The target is a response regulator receiver protein from Roseiflexus: MTPHILIVEDSRTQALRFQLELQRCGARVDIARDGIQGWECARALRPTAIVLDIDLPGIDGYTLCQRLKQEPATSAVPIIMLTHREDARSAQTGLEAGADDYIPKDEFAEQNLIESLRALGVLTQT

The starting antibody Fv, numbered sequentially along each chain: VH: QVQLQQSGAELVRPGTSVKISCKASGYNFKEAFMGWVKQRPGHGLEWIGDIFPGVDETNYNEKFKGKATLTADTSSSTAYMQLSSLTSEDSAVYFCATELDRFTYWGQGTTLTVSS VL: DIQMTQSSSSFSVSLGDRTTITCKASEDISKHLAWFQQKPGNAPRLLISGYNTLATGVPSRFSGSGSGKDYTLSITSLQTEDVATYYCQQRSSFPFTFGGGTKLEIK

Co-folded model of the target and the binder:
Amino acid sequence: MTPHILIVEDSRTQALRFQLELQRCGARVDIARDGIQGWECARALRPTAIVLDIDLPGIDGYTLCQRLKQEPATSAVPIIMLTHREDARSAQTGLEAGADDYIPKDEFAEQNLIESLRALGVLTQT
Amino acid sequence: QVQLQQSGAELVRPGTSVKISCKASGYNFKEAFMGWVKQRPGHGLEWIGDIFPGVDETNYNEKFKGKATLTADTSSSTAYMQLSSLTSEDSAVYFCATELDRFTYWGQGTTLTVSS
Amino acid sequence: DIQMTQSSSSFSVSLGDRTTITCKASEDISKHLAWFQQKPGNAPRLLISGYNTLATGVPSRFSGSGSGKDYTLSITSLQTEDVATYYCQQRSSFPFTFGGGTKLEIK
Repeated sequence: MTPHILIVEDSRTQALRFQLELQRCGARVDIARDGIQGWECARALRPTAIVLDIDLPGIDGYTLCQRLKQEPATSAVPIIMLTHREDARSAQTGLEAGADDYIPKDEFAEQNLIESLRALGVLTQT
Repeated sequence: QVQLQQSGAELVRPGTSVKISCKASGYNFKEAFMGWVKQRPGHGLEWIGDIFPGVDETNYNEKFKGKATLTADTSSSTAYMQLSSLTSEDSAVYFCATELDRFTYWGQGTTLTVSS
Repeated sequence: DIQMTQSSSSFSVSLGDRTTITCKASEDISKHLAWFQQKPGNAPRLLISGYNTLATGVPSRFSGSGSGKDYTLSITSLQTEDVATYYCQQRSSFPFTFGGGTKLEIK
């Protein structure tokens, strides 16, 4: 089964960088550029996993994560959050929203995302 | 620190072509969009298009298809814009600009004057 | 193409006053809006992305608001260095169009 990953990210550069790396791992990738599109796409597509930027125009990423985890159609979908900063407040808010992992948007973000998706069973090991 | 250094001013004749360069430093050139913007007095700012150098993906404003050609040389971290079949309407200041996550960095601008 | 309209081409404002600059899109741009400042002889400078996110190094007297088709840049306690032309840009769909600009002047 080909993994299907939804990236919710307003930066075209960041979205394309993640898309290219995930496609090299054999995933199908769709991109939503704001929280409203992310919500609609997640429900319509039922992806294998969601990669979600915290800072989105409109609905913030924490609120979107919480809604997706409360919605029966998407509640079982793993959600990995992308963050500019790693701090206790961000981690606490994400835990309360139900995120499955957090990845800082640093020079290692793509590799760390791949490793997290492997650990969650979304991508094949190796 | 991100820096975009554009080539110098150009004075050219109608009907010719020109190639403007934008040399980037301070970030991973091949993994960010590089955009181009035209500024002409009385016409404001116009987005021309952009390029993602790592995979040579280009996007153009339809208005500039056939006028502008965007390329990049990843070995020299330099983006290029060629403008063809020049007319006086192409006289403007041209900027390169890159988007790194939520921020845009701009070159200093290249003034093009098309004079008969 | 999405047209971006800045209805005022120029404003004259007193130092220390508050002013607002408006930008209207021809269709809903879902808050995919940026604001730029440009001083004569210089490249534009990003002030705000994602309609309300202040860029690094931009003074807190700048703020953005809006939704749908209607967006506003606010400047409180106007300073002399704020004399510039201000542009909005939609980034919802290609081509990423700009407004016509609003020149801010001191009385």

The site combines a helical face (R12, T13, L16, R17, L20), an acidic cluster (E9, D10, D53, D55) beside K105, and a loop carrying R33 and D34. Antibody residues are marked VH or VL, and unmarked residues are the target's. All structures and binding effects here are inferred by computation, not observed.

The first candidate, VH E31D + VH F33Y + VH D101G + VL F96R, is predicted to impair binding severely. The antibody shifts to another pose, with VH Y33 against A44 and R46 instead of the original helix. Glycine cannot keep the salt bridge from VH D101 to K105, and VL R96 puts a positive charge where a ring lay against R12. Either could contribute.

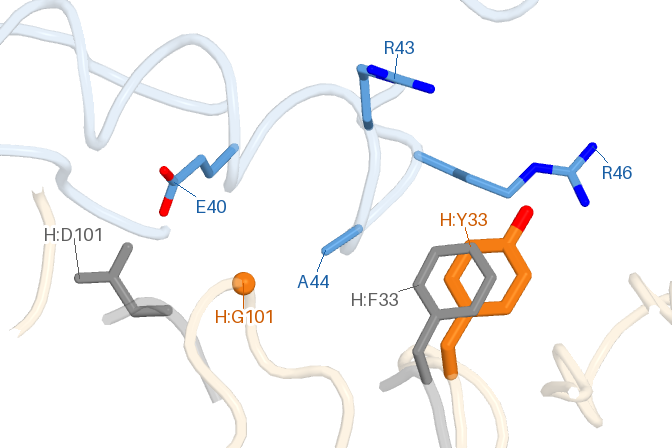
VH D101G and VH F33Y near target E40, R43, A44 and R46, with the old binder overlaid on the new pose (old side chains gray, new orange, target blue). Here and below, any dashes link polar atoms that lie close in one sampled model; some don't hold up in repeat predictions, and the text doesn't count them.

VH E31L + VH R102K is predicted to improve binding. In CDR-H1, leucine still rests on R17, giving up a salt bridge but removing a negative charge near E110. In CDR-H3, lysine keeps the bridges to D10 and D53 and adds one to E9, suggesting that its compact charged tip suits the acidic cluster. The pair becomes the baseline.

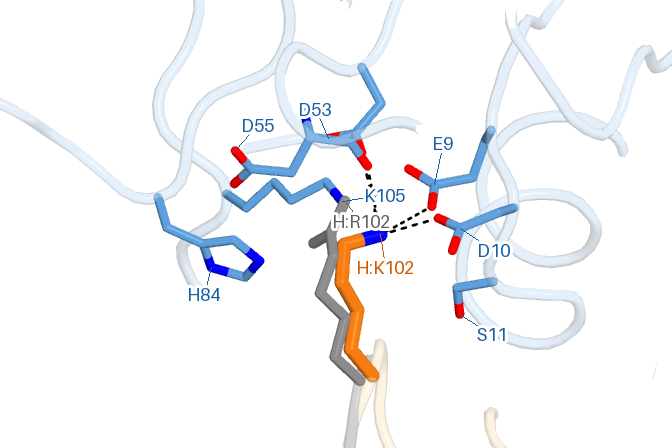
VH R102K with target E9, D10, D53, D55 and K105.

With VH K102Y + VL K31S, the modelled interface deteriorates. Uncharged tyrosine loses all three salt bridges and finds no lasting contact. This probably outweighs the packing of VL S31 on P57 and a new bridge from VH E99 to R12.

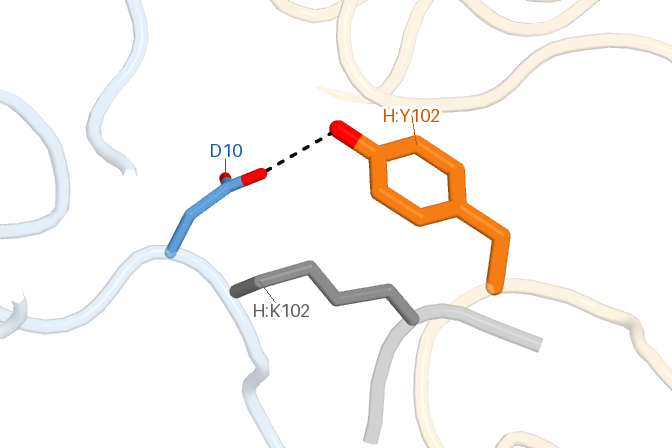
VH K102Y near target D10, with the old binder overlaid on the new pose.

VH D101G + VL H32R ranks far worse, and no reliable pose emerges. In the baseline, VH D101 pairs with K105, while VL H32 in CDR-L1 lies against R33 and hydrogen-bonds to D34. Glycine removes the former side chain, and arginine may be repelled by R33.

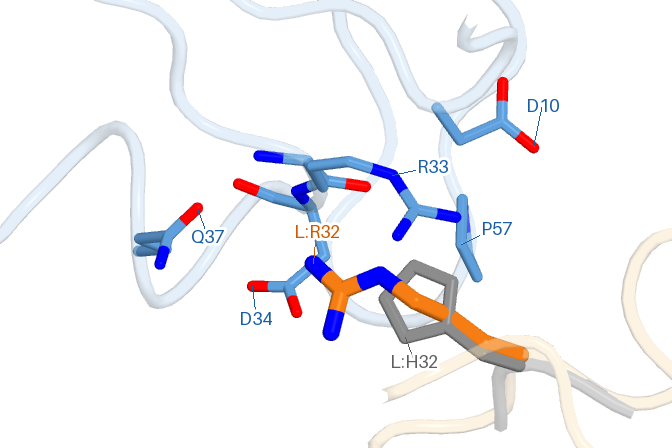
VL H32R overlaid on the earlier pose, near target D10, R33 and D34.

VH A32G + VH F33N + VH F52W + VL F96Y is predicted to be strongly deleterious. The pose is uncertain, so only the old contacts offer clues. Three of the replaced residues are phenylalanines that together cover R12, T13, L16 and L20. Asparagine offers less nonpolar surface, and the larger rings may not fit.

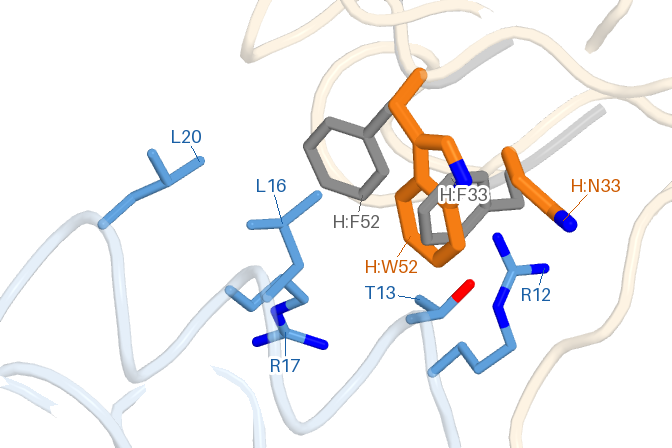
VH F52W and VH F33N overlaid on the earlier pose, near target R12, T13, L16 and L20.

VH F33L + VH V55I + VH E99V + VL H32Q is predicted to diminish binding sharply, with no dependable placement of the antibody. The substitutions alter residues touching T13, L20 and D34 all at once, so their effects cannot be separated.

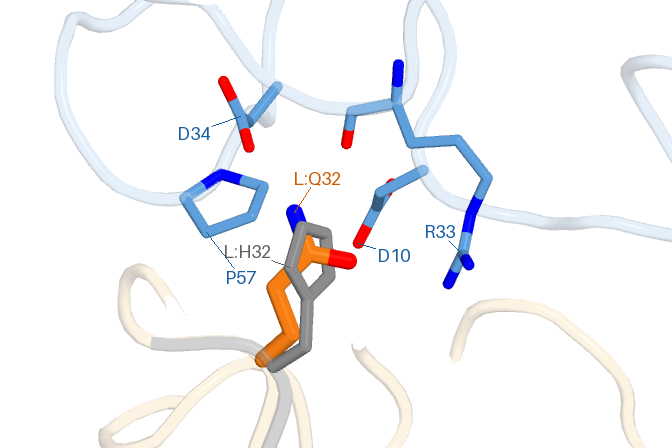
VL H32Q overlaid on the earlier pose, near target R33 and D34.

VH F33N + VH V55N + VH D101Q + VL K31M ranks much worse and leaves the pose unresolved. Two polar amides replace side chains that covered L16 and L20, and glutamine lacks the charge to pair with K105. Both kinds of loss plausibly matter.

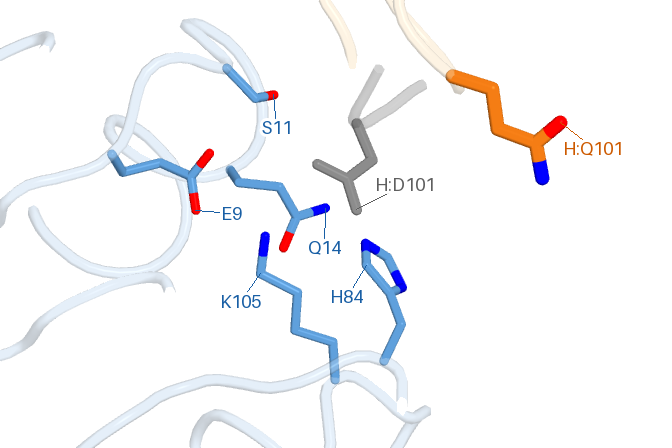
VH D101Q overlaid on the earlier pose, near target S11, Q14 and K105.

VH V55I + VH F103L is predicted to boost binding. In CDR-H2, isoleucine keeps valine's contact with L20, and its extra carbon may fill the space better. VH 103 makes no persistent target contact before or after, so any effect is probably indirect. VH E99 also gains packing against S11. Both substitutions join the baseline.

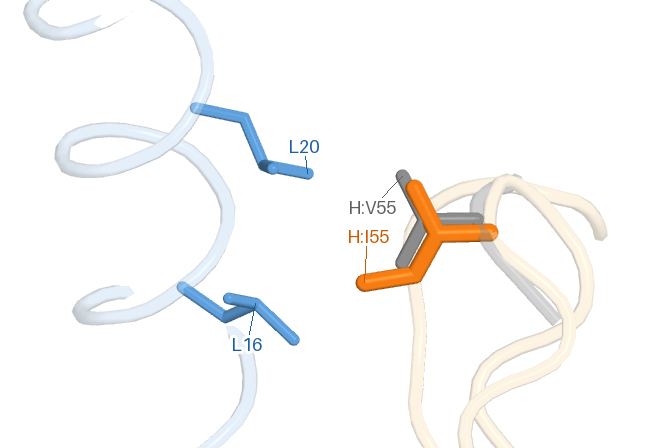
VH V55I with target L16 and L20.

For VH I55N + VL R91Y, the modelled interface deteriorates markedly. Asparagine only grazes L20, giving up a hydrophobic contact. In CDR-L3, tyrosine removes a positive charge near R12 and hydrogen-bonds to D10, but VH K102 loses its bridge to that same aspartate.

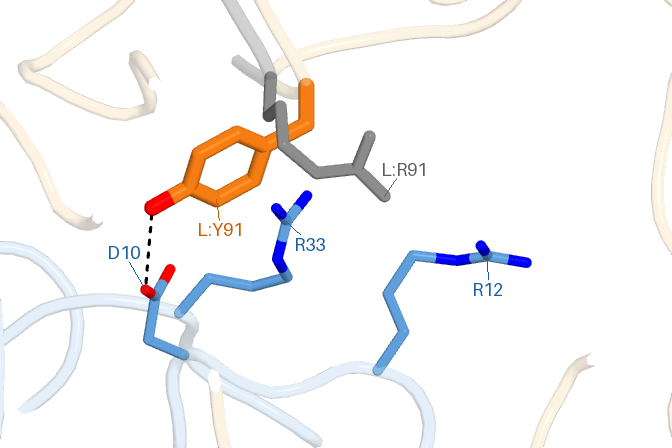
VL R91Y with target D10, R12 and R33.

VH L31F + VH D50G + VH E99Q + VL H32F is predicted to impair binding heavily, and no trustworthy pose is found. Glycine forfeits the salt bridge from VH D50 to R12, and phenylalanine cannot hydrogen-bond to D34. Glutamine may also disturb the bonds from VH E99 to S11 and T13.

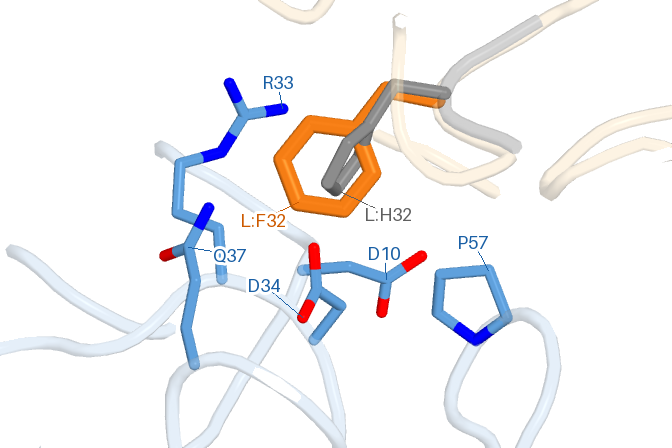
VL H32F overlaid on the earlier pose, near target R33 and D34.

VH L31K + VH F33L + VH D101T + VL R91I ranks far below the baseline. VH K31 gains a bridge to E110 but sits near the like charge of R17, while VH L33 keeps the ring's contacts. VH T101 loses both the K105 bridge and the backbone bond to S11, a likely cost.

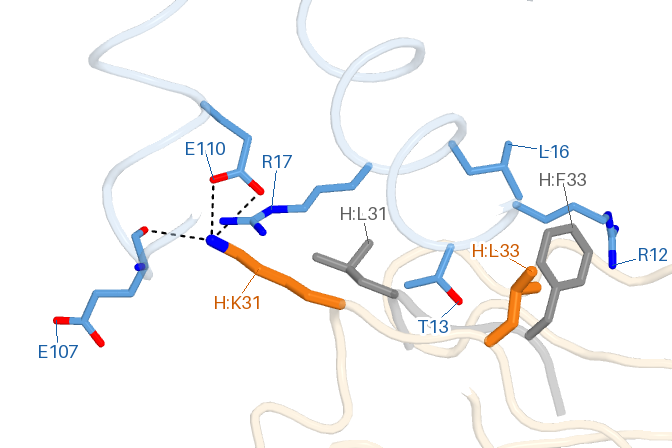
VH F33L and VH L31K with target R12, T13, L16, R17 and E110.

VH F33Y + VH T104I + VL R91Y + VL S92D is predicted to be beneficial. VH Y33 preserves the aromatic packing on R12, T13 and L16, and VH E99 gains a bond to the R12 backbone. Neither VH I104 nor VL D92 holds a steady target contact. VL Y91 again bonds to D10 as VH K102 loses that bridge, which suggests that VH I55N was the main liability in the earlier pairing. All four are carried forward.

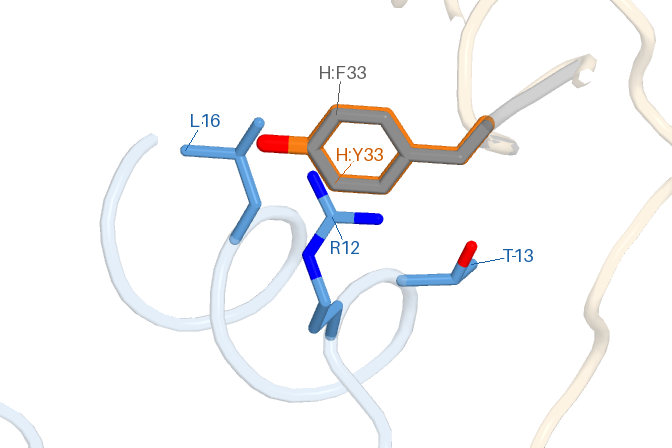
VH F33Y with target R12, T13 and L16.

VH Y33R + VL F94Y is predicted to be highly deleterious, with no well-defined pose. Both original rings lie against R12. Arginine there would likely be repelled, though the added hydroxyl on VL Y94 may also interfere.

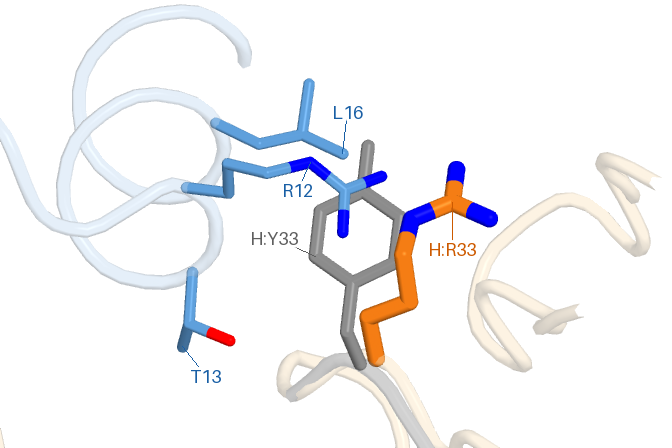
VH Y33R overlaid on the earlier pose, near target R12, T13 and L16.

VH Y33L + VL K31R ranks worse. Leucine retains R12 and L16 but no longer packs against T13, and bonds from VH E99 to R12 and from VH D101 to S11 disappear. VL R31 stays peripheral, and a new bridge from VL D92 to R33 apparently does not compensate.

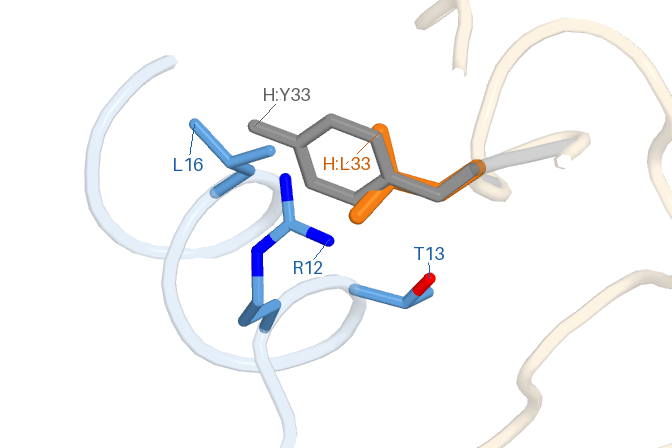
VH Y33L with target R12, T13 and L16.

VH E57D + VL Y91W is predicted to diminish binding. The shorter VH D57 loses a faint contact with L16. Tryptophan still lies against D10 but lacks tyrosine's hydrogen bond to it, a possible cost even though VH K102 regains its D10 bridge.

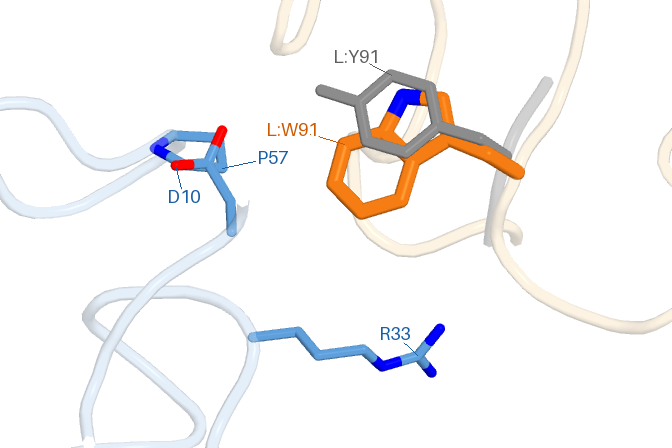
VL Y91W with target D10, R33 and P57.

The best design carries VH E31L + VH F33Y + VH V55I + VH R102K + VH F103L + VH T104I + VL R91Y + VL S92D. It ranks far better than the start and has a confidently predicted interface: VH: QVQLQQSGAELVRPGTSVKISCKASGYNFKLAYMGWVKQRPGHGLEWIGDIFPGIDETNYNEKFKGKATLTADTSSSTAYMQLSSLTSEDSAVYFCATELDKLIYWGQGTTLTVSS VL: DIQMTQSSSSFSVSLGDRTTITCKASEDISKHLAWFQQKPGNAPRLLISGYNTLATGVPSRFSGSGSGKDYTLSITSLQTEDVATYYCQQYDSFPFTFGGGTKLEIK

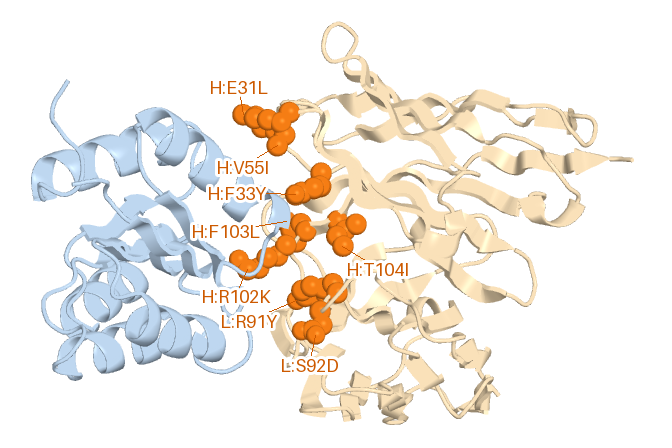
The final complex, with the target pale blue, the binder pale orange and side chains that differ from the start as orange spheres.

Because substitutions came in groups, individual preferences remain inferences. Along the helix, the predictions favor leucine at VH 31 against R17, an aromatic ring at VH 33, and VH F52 and VH I55 over L16 and L20. R12 is best met by VH D50, VL F94 and VL F96.

The polar side favors lysine at VH 102 for the acidic cluster, aspartate at VH 101 for K105, and glutamate at VH 99 for S11 and T13. VL H32 and VL Y91 supply hydrogen bonds to D34 and D10. The predictions disfavor asparagine on the hydrophobic patch, new positive charges beside R12, R17 or R33, and removing the charge at VH 101 or VH 102.